# Shaping a minibinder for the bacterial protein IPG46_13090

An arginine projects from a helix of the bacterial UPF0225 protein IPG46_13090, offering a binder both a positively charged tip and a long hydrocarbon stem. It belongs to the site addressed here by an 81-residue minibinder.

Target sequence, possibly one domain of the protein: MSSAGTGRGVIRPATAATCPCESGVAYSRCCRAYHLGTANAPTAGALMRSRYTAYVKRLAPYLHRTWHPDTRPNRLELDASPRWRGLTIIRSELGGADDETGVVEFVARYDGGALHETSDFVRLGSDDRRWVYLRAQPK

Starting binder sequence: QNLSYEDYLKILAEVKELFEKLSKELSREEFLEAVKKFSEEQGIGGYEDFKEQVDPNEAFEDVVEDAVLFAAHYLWEKLNQ

Modelled complex:
Amino acid sequence: MSSAGTGRGVIRPATAATCPCESGVAYSRCCRAYHLGTANAPTAGALMRSRYTAYVKRLAPYLHRTWHPDTRPNRLELDASPRWRGLTIIRSELGGADDETGVVEFVARYDGGALHETSDFVRLGSDDRRWVYLRAQPK
Amino acid sequence: QNLSYEDYLKILAEVKELFEKLSKELSREEFLEAVKKFSEEQGIGGYEDFKEQVDPNEAFEDVVEDAVLFAAHYLWEKLNQ
């Protein structure tokens, strides 16, 4: 049986051909520039996608940089993270290029379950004004 | 030692320069072996997880950049211990 996953198998989203965040484009044209530090995510939605992909790829420095210092945990538990299988953005409020805050509701799927979260995002810093993750809203 | 994100970017740039140079002289398989040896020489983990995620149909240049991210990430983590 070929590992290509044609015919008999279900081809899962977030293949190596497209970005894990399910934007529909390759990682090299989606989240990689943000992870490499050559650009900042321009919207809260783009930041959310890039942070999801950073969890998939276990990029702790990026997660640390894009987490508001007031809410960032002392230690990231990436080894305890599930195997992420996909991302669905349900809605966004604000978070655009001219906004100071943003809200993104999403579902991140993994083997055996899903994380459904509504997350707050804000601008950080006086110079680059980058988007950062602030907190998950209470359910 | 608490490395800043600017320190991480310096690590990325250094690893990228090295791995891009190697990729011009090595095949894909030879490159992956060189990355493995680099991780062993630097005392960093994570190579097997990185290799497991490499798509055999992925462009070589994309494999190189993913290797850069892998190595820089684990170097940053080691130096922050």
């Amino acid at each position: 049986m070929s590992s290509a996953g044609t015919g008999r198998g279900v081809i899962r989203p977030a293949t190596a051909a497209t970005c894990p965040c399910e934007s529909g484009v390759a990682y090299s044209r989606c989240c990689r520039a943000y992870h490499l530090g050559t650009a900042n995510a321009p919207t809260a939605g783009a930041l959310m996608r890039s942070r999801y992909t950073a969890y998939v790829k276990r990029l702790a420095p990026y997660l640390h940089r894009t987490w508001h210092p007031d809410t960032r945990p002392n230690r990231l538990e990436l080894d305890a993270s599930p195997r992420w299988r996909g991302l669905t953005i349900i809605r966004s409020e604000l978070g655009g290029a001219d906004d100071e805050t943003g809200v993104v509701e999403f579902v991140a799927r993994y083997d055996g379950g899903a994380l459904h979260e509504t997350s707050d995002f804000v601008r950080l810093g006086s110079d680059d004004r980058r988007w950062v993750y602030l907190r998950a809203q209470p359910k | 030692q608490n490395l800043s994100y600017e320190d991480y970017l310096k690590i990325l740039a250094e690893v990228k320069e090295l791995f891009e140079k190697l990729s011009k002289e090595l095949s894909r398989e030879e490159f992956l072996e060189a990355v493995k040896k680099f991780s062993e020489e630097q005392g960093i983990g994570g190579y097997e997880d990185f290799k497991e995620q490499v798509d055999p149909n992925e462009a070589f240049e994309d494999v190189v950049e993913d290797a850069v991210l892998f190595a820089a990430h684990y170097l940053w983590e080691k130096l922050n211990q």

The arginine is target R32. In the starting model, binder helix 4 meets it with D62, E65 and L69, while H73 and W76 lie against target P61. From binder helix 1, Y5, Y8 and L12 reach target R65, P61 and L36, respectively.

Every structure and effect described here is a model's prediction, with no experiment behind it. Each design makes one mutation in the binder and is compared with the parent sequence, meaning the best design up to that point.

## Around target R32, L36 and V56

Problem: What happens when L69→E puts an acid in the middle of binder helix 4?

Solution: The mutation is predicted to be damaging. The leucine nestles among target Y27, R32, H35 and L36, whereas the glutamate design cannot be placed reliably on the target. Even with an arginine nearby, burying a carboxylate here is probably costly.

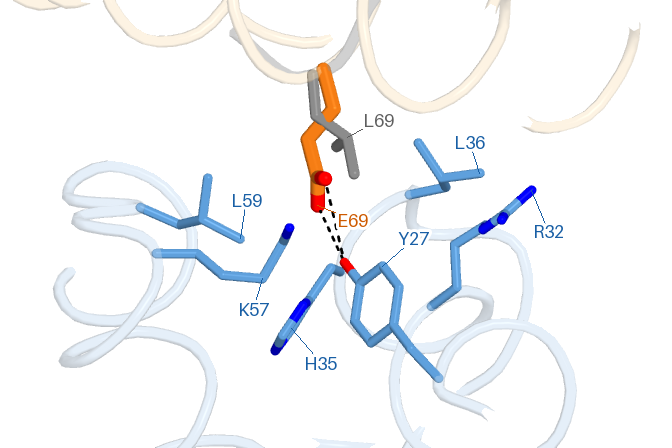
Binder L69→E, with the old side chain in gray, the new one in orange, and target residues including Y27, R32, H35 and L36 in blue. Throughout, dashed lines are the polar contacts of just the one model drawn; the discussion ignores those that don't recur across predictions.

Problem: How does L12→K, a charge on binder helix 1, compare?

Solution: It is predicted to be tolerated, with no gain, so the parent sequence stays. The leucine rests against target L36, and the lysine instead hydrogen-bonds to that residue's backbone. Binder Q53 also gains a hydrogen bond to target K57, while E65 and L69 lose some packing. These exchanges may roughly cancel.

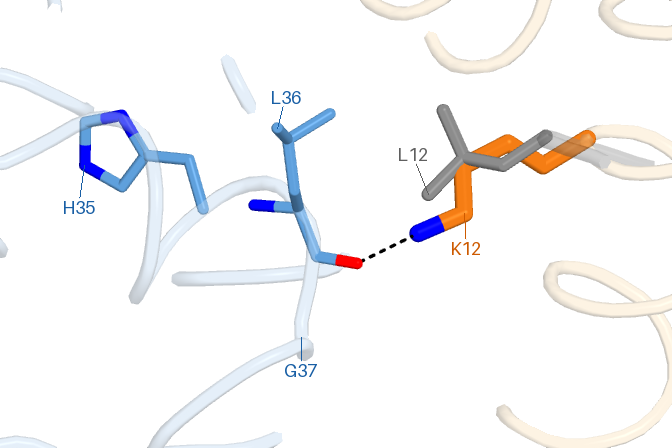
Binder L12→K beside target H35, L36 and G37.

Problem: What does the aromatic ring of Q53→Y do on binder helix 3?

Solution: Predicted binding is essentially unchanged, and Q53 remains. The glutamine only grazes target V56. The tyrosine extends toward target K57 and R83 as well, but all its contacts are glancing, so the extra surface seems to go unused.

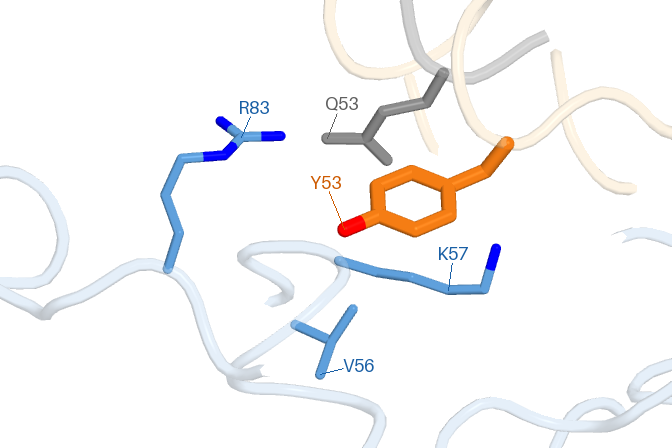
Binder Q53→Y near target V56, K57 and R83.

Problem: How does a positive charge fare at binder position 69, with L69→K?

Solution: This design is predicted to bind far more weakly. As with glutamate, the leucine's snug fit gives way to a complex too uncertain to interpret. Both charges are unfavorable, which suggests a need for a nonpolar side chain, and lysine may also be repelled by target R32.

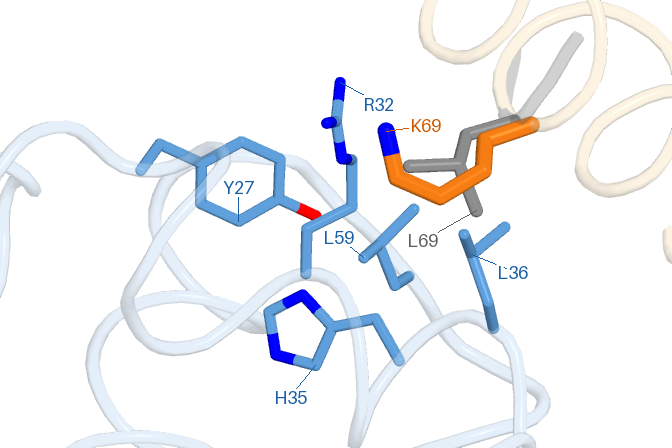
Binder L69→K among target Y27, R32, H35, L36 and L59.

Problem: D62→E lengthens an acid on binder helix 4 by one carbon. What follows?

Solution: Weaker binding is predicted, so D62 stays. The aspartate both lies against target R32 and forms a salt bridge with it. Glutamate keeps the bridge but not the close packing, and binder L69 loses contact with target H35. Geometry appears to matter as well as charge.

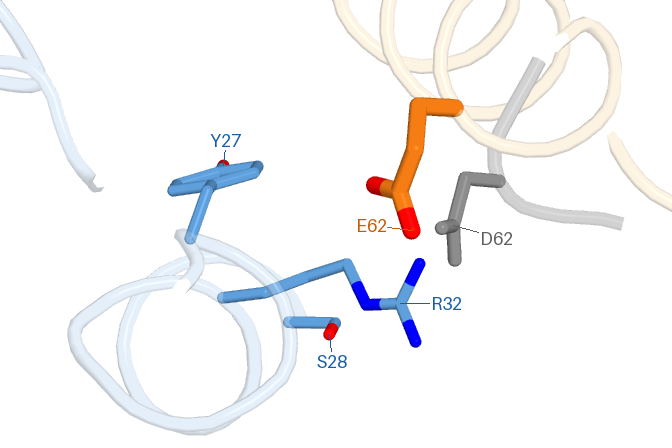
Binder D62→E with target Y27, S28 and R32.

## Binder helix 1 and the start of helix 4

Problem: What is the effect of trading a ring for a small branched side chain with Y8→V?

Solution: The mutation is predicted to be tolerated but is not adopted. The tyrosine sits against target P61, while valine only brushes P61 and R65. The binder shifts, bringing its Y5 against target R130 and its W76 against target H64, which may compensate.

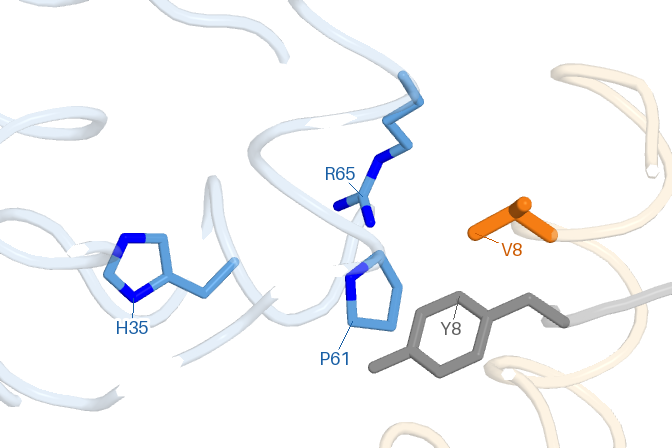
Binder Y8→V near target H35, P61 and R65.

Problem: What about Y5→L, a turn earlier on the same helix?

Solution: This one is predicted to be damaging, and Y5 is retained. Both side chains contact target R65. Binder W76 gains contact with target H64, while L69 loses target Y27. A flat ring may suit the arginine better than leucine does, but the contacts do not settle the cause.

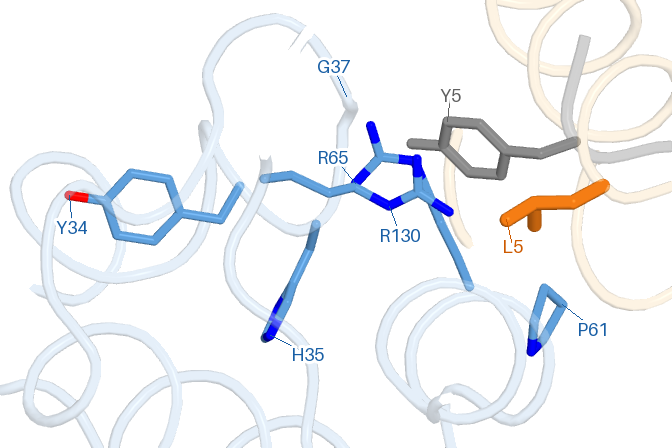
Binder Y5→L with nearby target residues including P61, R65 and R130.

Problem: E61→Q removes a negative charge from binder helix 4. How does the design respond?

Solution: The predicted effect is neutral, and the parent sequence stands. Neither side chain makes a lasting contact with the target. Although it neighbors D62 in the binder sequence, this position appears to lie outside the interface.

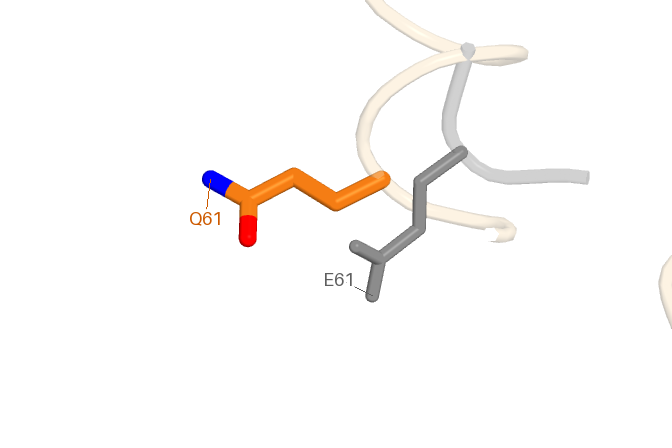
Binder E61→Q, with no target residue close enough to be drawn.

Problem: What comes of removing only a hydroxyl from the binder, with Y8→F?

Solution: The mutation is predicted to be advantageous and joins the parent sequence. The ring stays against target P61. Elsewhere, binder D55 gains contact with target A17, and H73 loses a hydrogen bond to the target R58 backbone. Proline is a good partner for aromatic rings, and this spot may prefer a wholly nonpolar one, though the valine result shows that a ring is not essential.

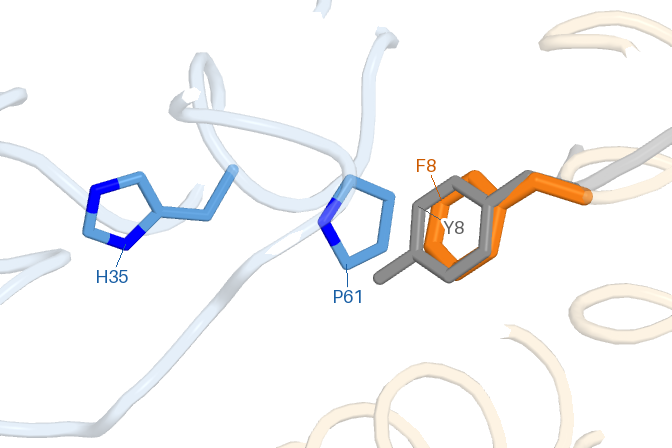
Binder Y8→F beside target H35 and P61.

Problem: On this new parent sequence, what does the short, uncharged side chain of D62→T do?

Solution: The design is predicted to bind more weakly and is set aside. Binder D62 holds target R32 through packing, a salt bridge and a backbone hydrogen bond, whereas threonine scarcely reaches it. Binder D66 and L69 also lose packing with target Y27 and R32, respectively, suggesting that the aspartate steadies its neighbors.

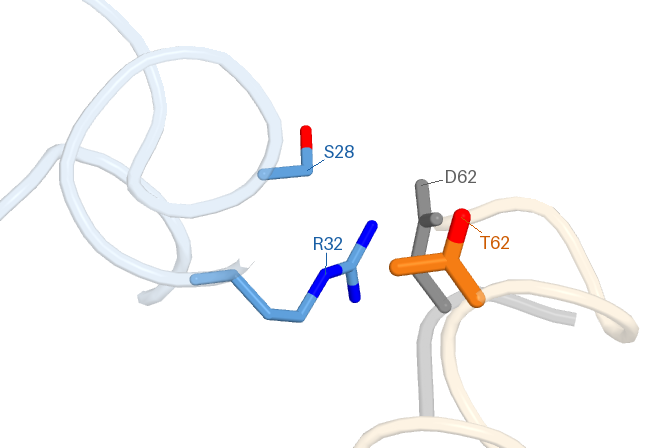
Binder D62→T next to target S28 and R32.

## The middle of helix 4 and the contact with target L36

Problem: H73→Y places a larger ring on binder helix 4. What is the result?

Solution: It is predicted to be severely damaging, so H73 stays. The histidine contacts target L59 and P61, but tyrosine keeps only P61. Farther away, binder D55 loses its hydrogen bond to the target A17 backbone, and D66 and L69 lose packing. Such scattered losses suggest that the ring props the helix out of position.

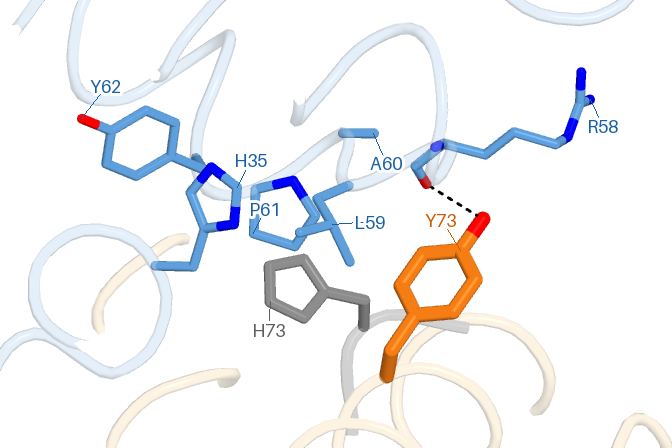
Binder H73→Y with target residues including R58, L59, A60 and P61.

Problem: How does added bulk play out on binder helix 1, with L12→W?

Solution: Predicted binding weakens, and the leucine is kept. Tryptophan adds target H35 to the existing L36 contact. However, binder L69 trades target R32 and L36 for L59, and D66 loses target Y27. The larger ring seems to win its contact at the expense of helix 4.

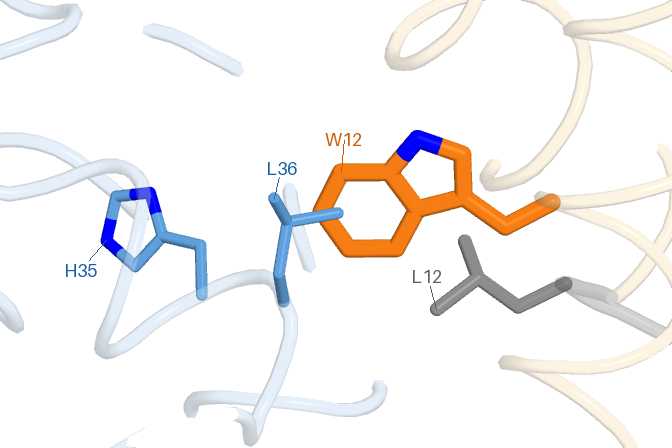
Binder L12→W beside target H35 and L36.

Problem: D66→N turns an acid on binder helix 4 into an amide. What happens opposite target R32?

Solution: The design is predicted to bind more tightly and becomes the parent sequence, now Y8→F/D66→N. The side chain still lies against target Y27, and a hydrogen bond to R32 replaces the salt bridge. With binder D62 and E65 already pairing with that arginine, a neutral amide may ease charge crowding and be easier to bury.

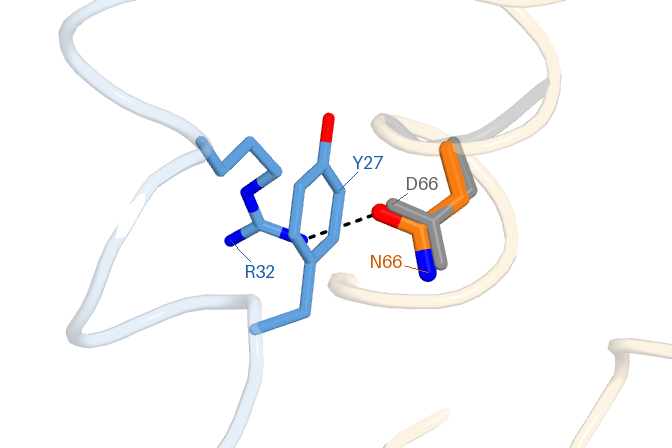
Binder D66→N with target Y27 and R32.

Problem: What if the neighboring binder acid becomes hydrophobic, with E65→L?

Solution: The mutation is predicted to be tolerated, without displacing the parent sequence. The glutamate touches target R32 and L36 and forms a salt bridge with R32. Leucine retains only the packing against R32, so the bridge apparently contributes little overall.

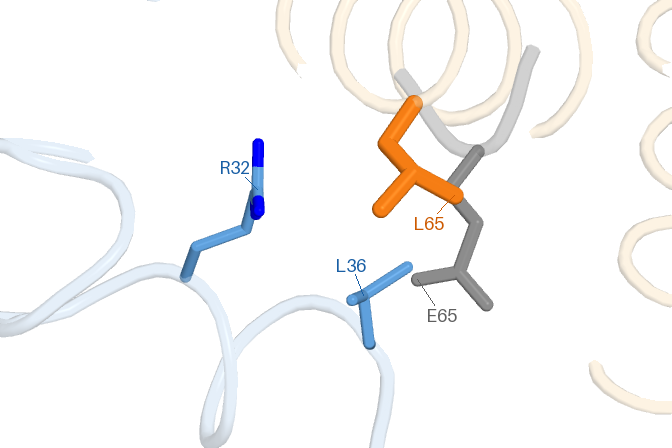
Binder E65→L near target R32 and L36.

## The flanks at target R58 and R32

Problem: What does Y74→L change near the far end of binder helix 4?

Solution: Little difference in binding is predicted, and Y74 remains. The tyrosine lies along target R58 and hydrogen-bonds to it, while leucine makes no persistent target contact. An exposed hydrogen bond competes with water, which may explain why this one is dispensable.

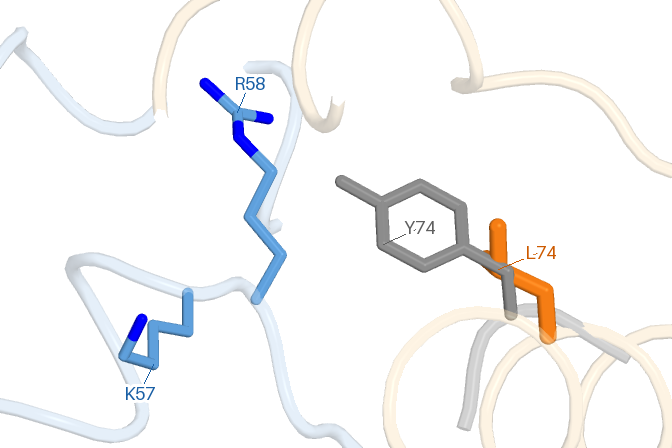
Binder Y74→L near target K57 and R58.

Problem: How does an imidazole ring perform at binder position 62, with D62→H?

Solution: It is predicted to be damaging and is not carried forward. Histidine keeps the packing and backbone hydrogen bond with target R32, adds contact with target S28, and replaces the salt bridge with a hydrogen bond. Together with glutamate and threonine, this suggests that the position needs both a negative charge and a short reach.

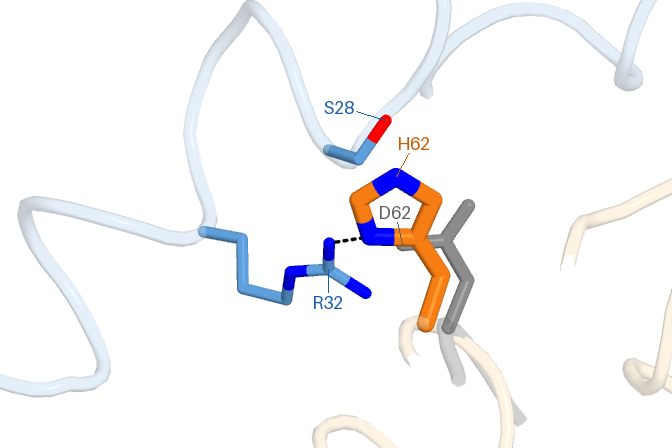
Binder D62→H beside target S28 and R32.

Problem: L12→V shortens a hydrophobic side chain on binder helix 1. What is the consequence?

Solution: Much weaker binding is predicted, so L12 stays. Valine hardly reaches target L36, against which leucine sits firmly. Binder H73 gains packing and a hydrogen bond at target R58, but Q53 loses its bond to target K57. Since lysine is tolerated and tryptophan is not, the position seems to need reach without great bulk.

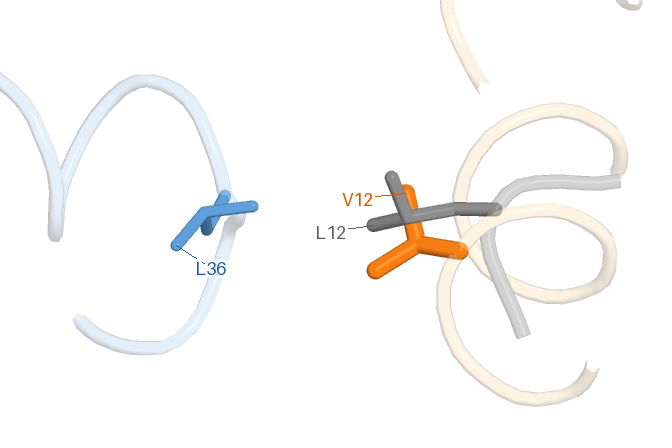
Binder L12→V opposite target L36.

Problem: What follows when H73→S puts a small polar side chain on binder helix 4?

Solution: The mutation is predicted to be strongly advantageous and enters the parent sequence. Despite its size, serine keeps the histidine's contacts with target L59 and P61. Binder E77 gains a salt bridge to target R58, while Y74 loses its hydrogen bond there. Given the opposite result with tyrosine, a small residue probably lets the helix settle closer to the target.

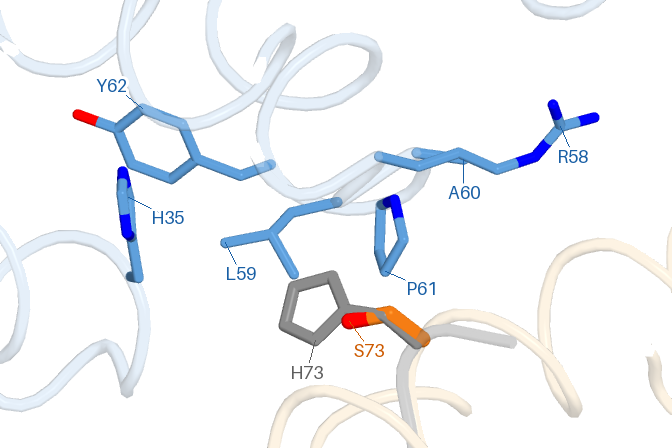
Binder H73→S with target residues including R58, L59, A60 and P61.

Problem: What is the effect of trimming binder position 65 to a methyl group with E65→A?

Solution: It is predicted to be tolerated but brings no benefit, so E65 stays. Like leucine, alanine still touches target R32 while giving up the salt bridge and the contact with target L36. Neither charge nor length appears important here.

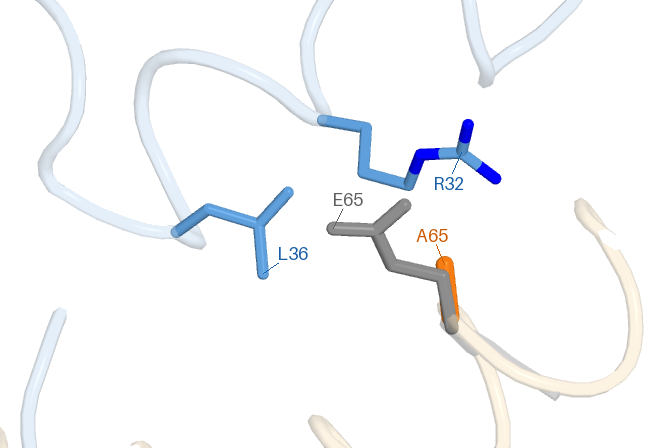
Binder E65→A near target R32 and L36.

## The whole interface

The best design overall is Y8→F/D66→N/H73→S. It is predicted to bind far more tightly than the starting sequence, and its interface is modelled with confidence.

Final binder sequence: QNLSYEDFLKILAEVKELFEKLSKELSREEFLEAVKKFSEEQGIGGYEDFKEQVDPNEAFEDVVENAVLFAASYLWEKLNQ

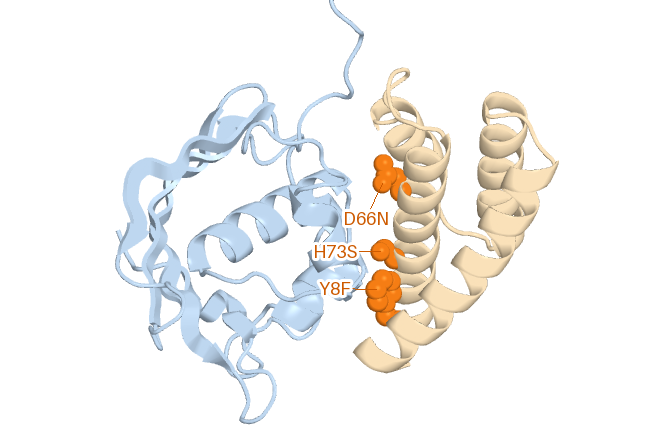
The final complex, with the target in pale blue, the binder in pale orange, and the side chains that differ from the start as orange spheres.

What does this target want from a binder? The predictions favor a helix with a nonpolar leucine at position 69, set against target R32, H35 and L36. Around R32, they prefer aspartate at binder position 62 and a neutral asparagine at 66, which also meets target Y27. Facing target L59 and P61, they strongly favor a small serine at binder position 73.

On binder helix 1, the preferred side chains are tyrosine at 5 for target R65, phenylalanine at 8 for target P61, and one with leucine's reach at 12 for target L36. Binder positions 53, 61, 65 and 74 accept the substitutions tried. Binder E52, D55, N57, W76 and E77 also contact the target in the final model, but their individual contributions are untested.

The predictions argue against a charge at binder position 69, a large ring at 73, a short or very bulky side chain at 12, and any of the replacements tried for Y5 or D62.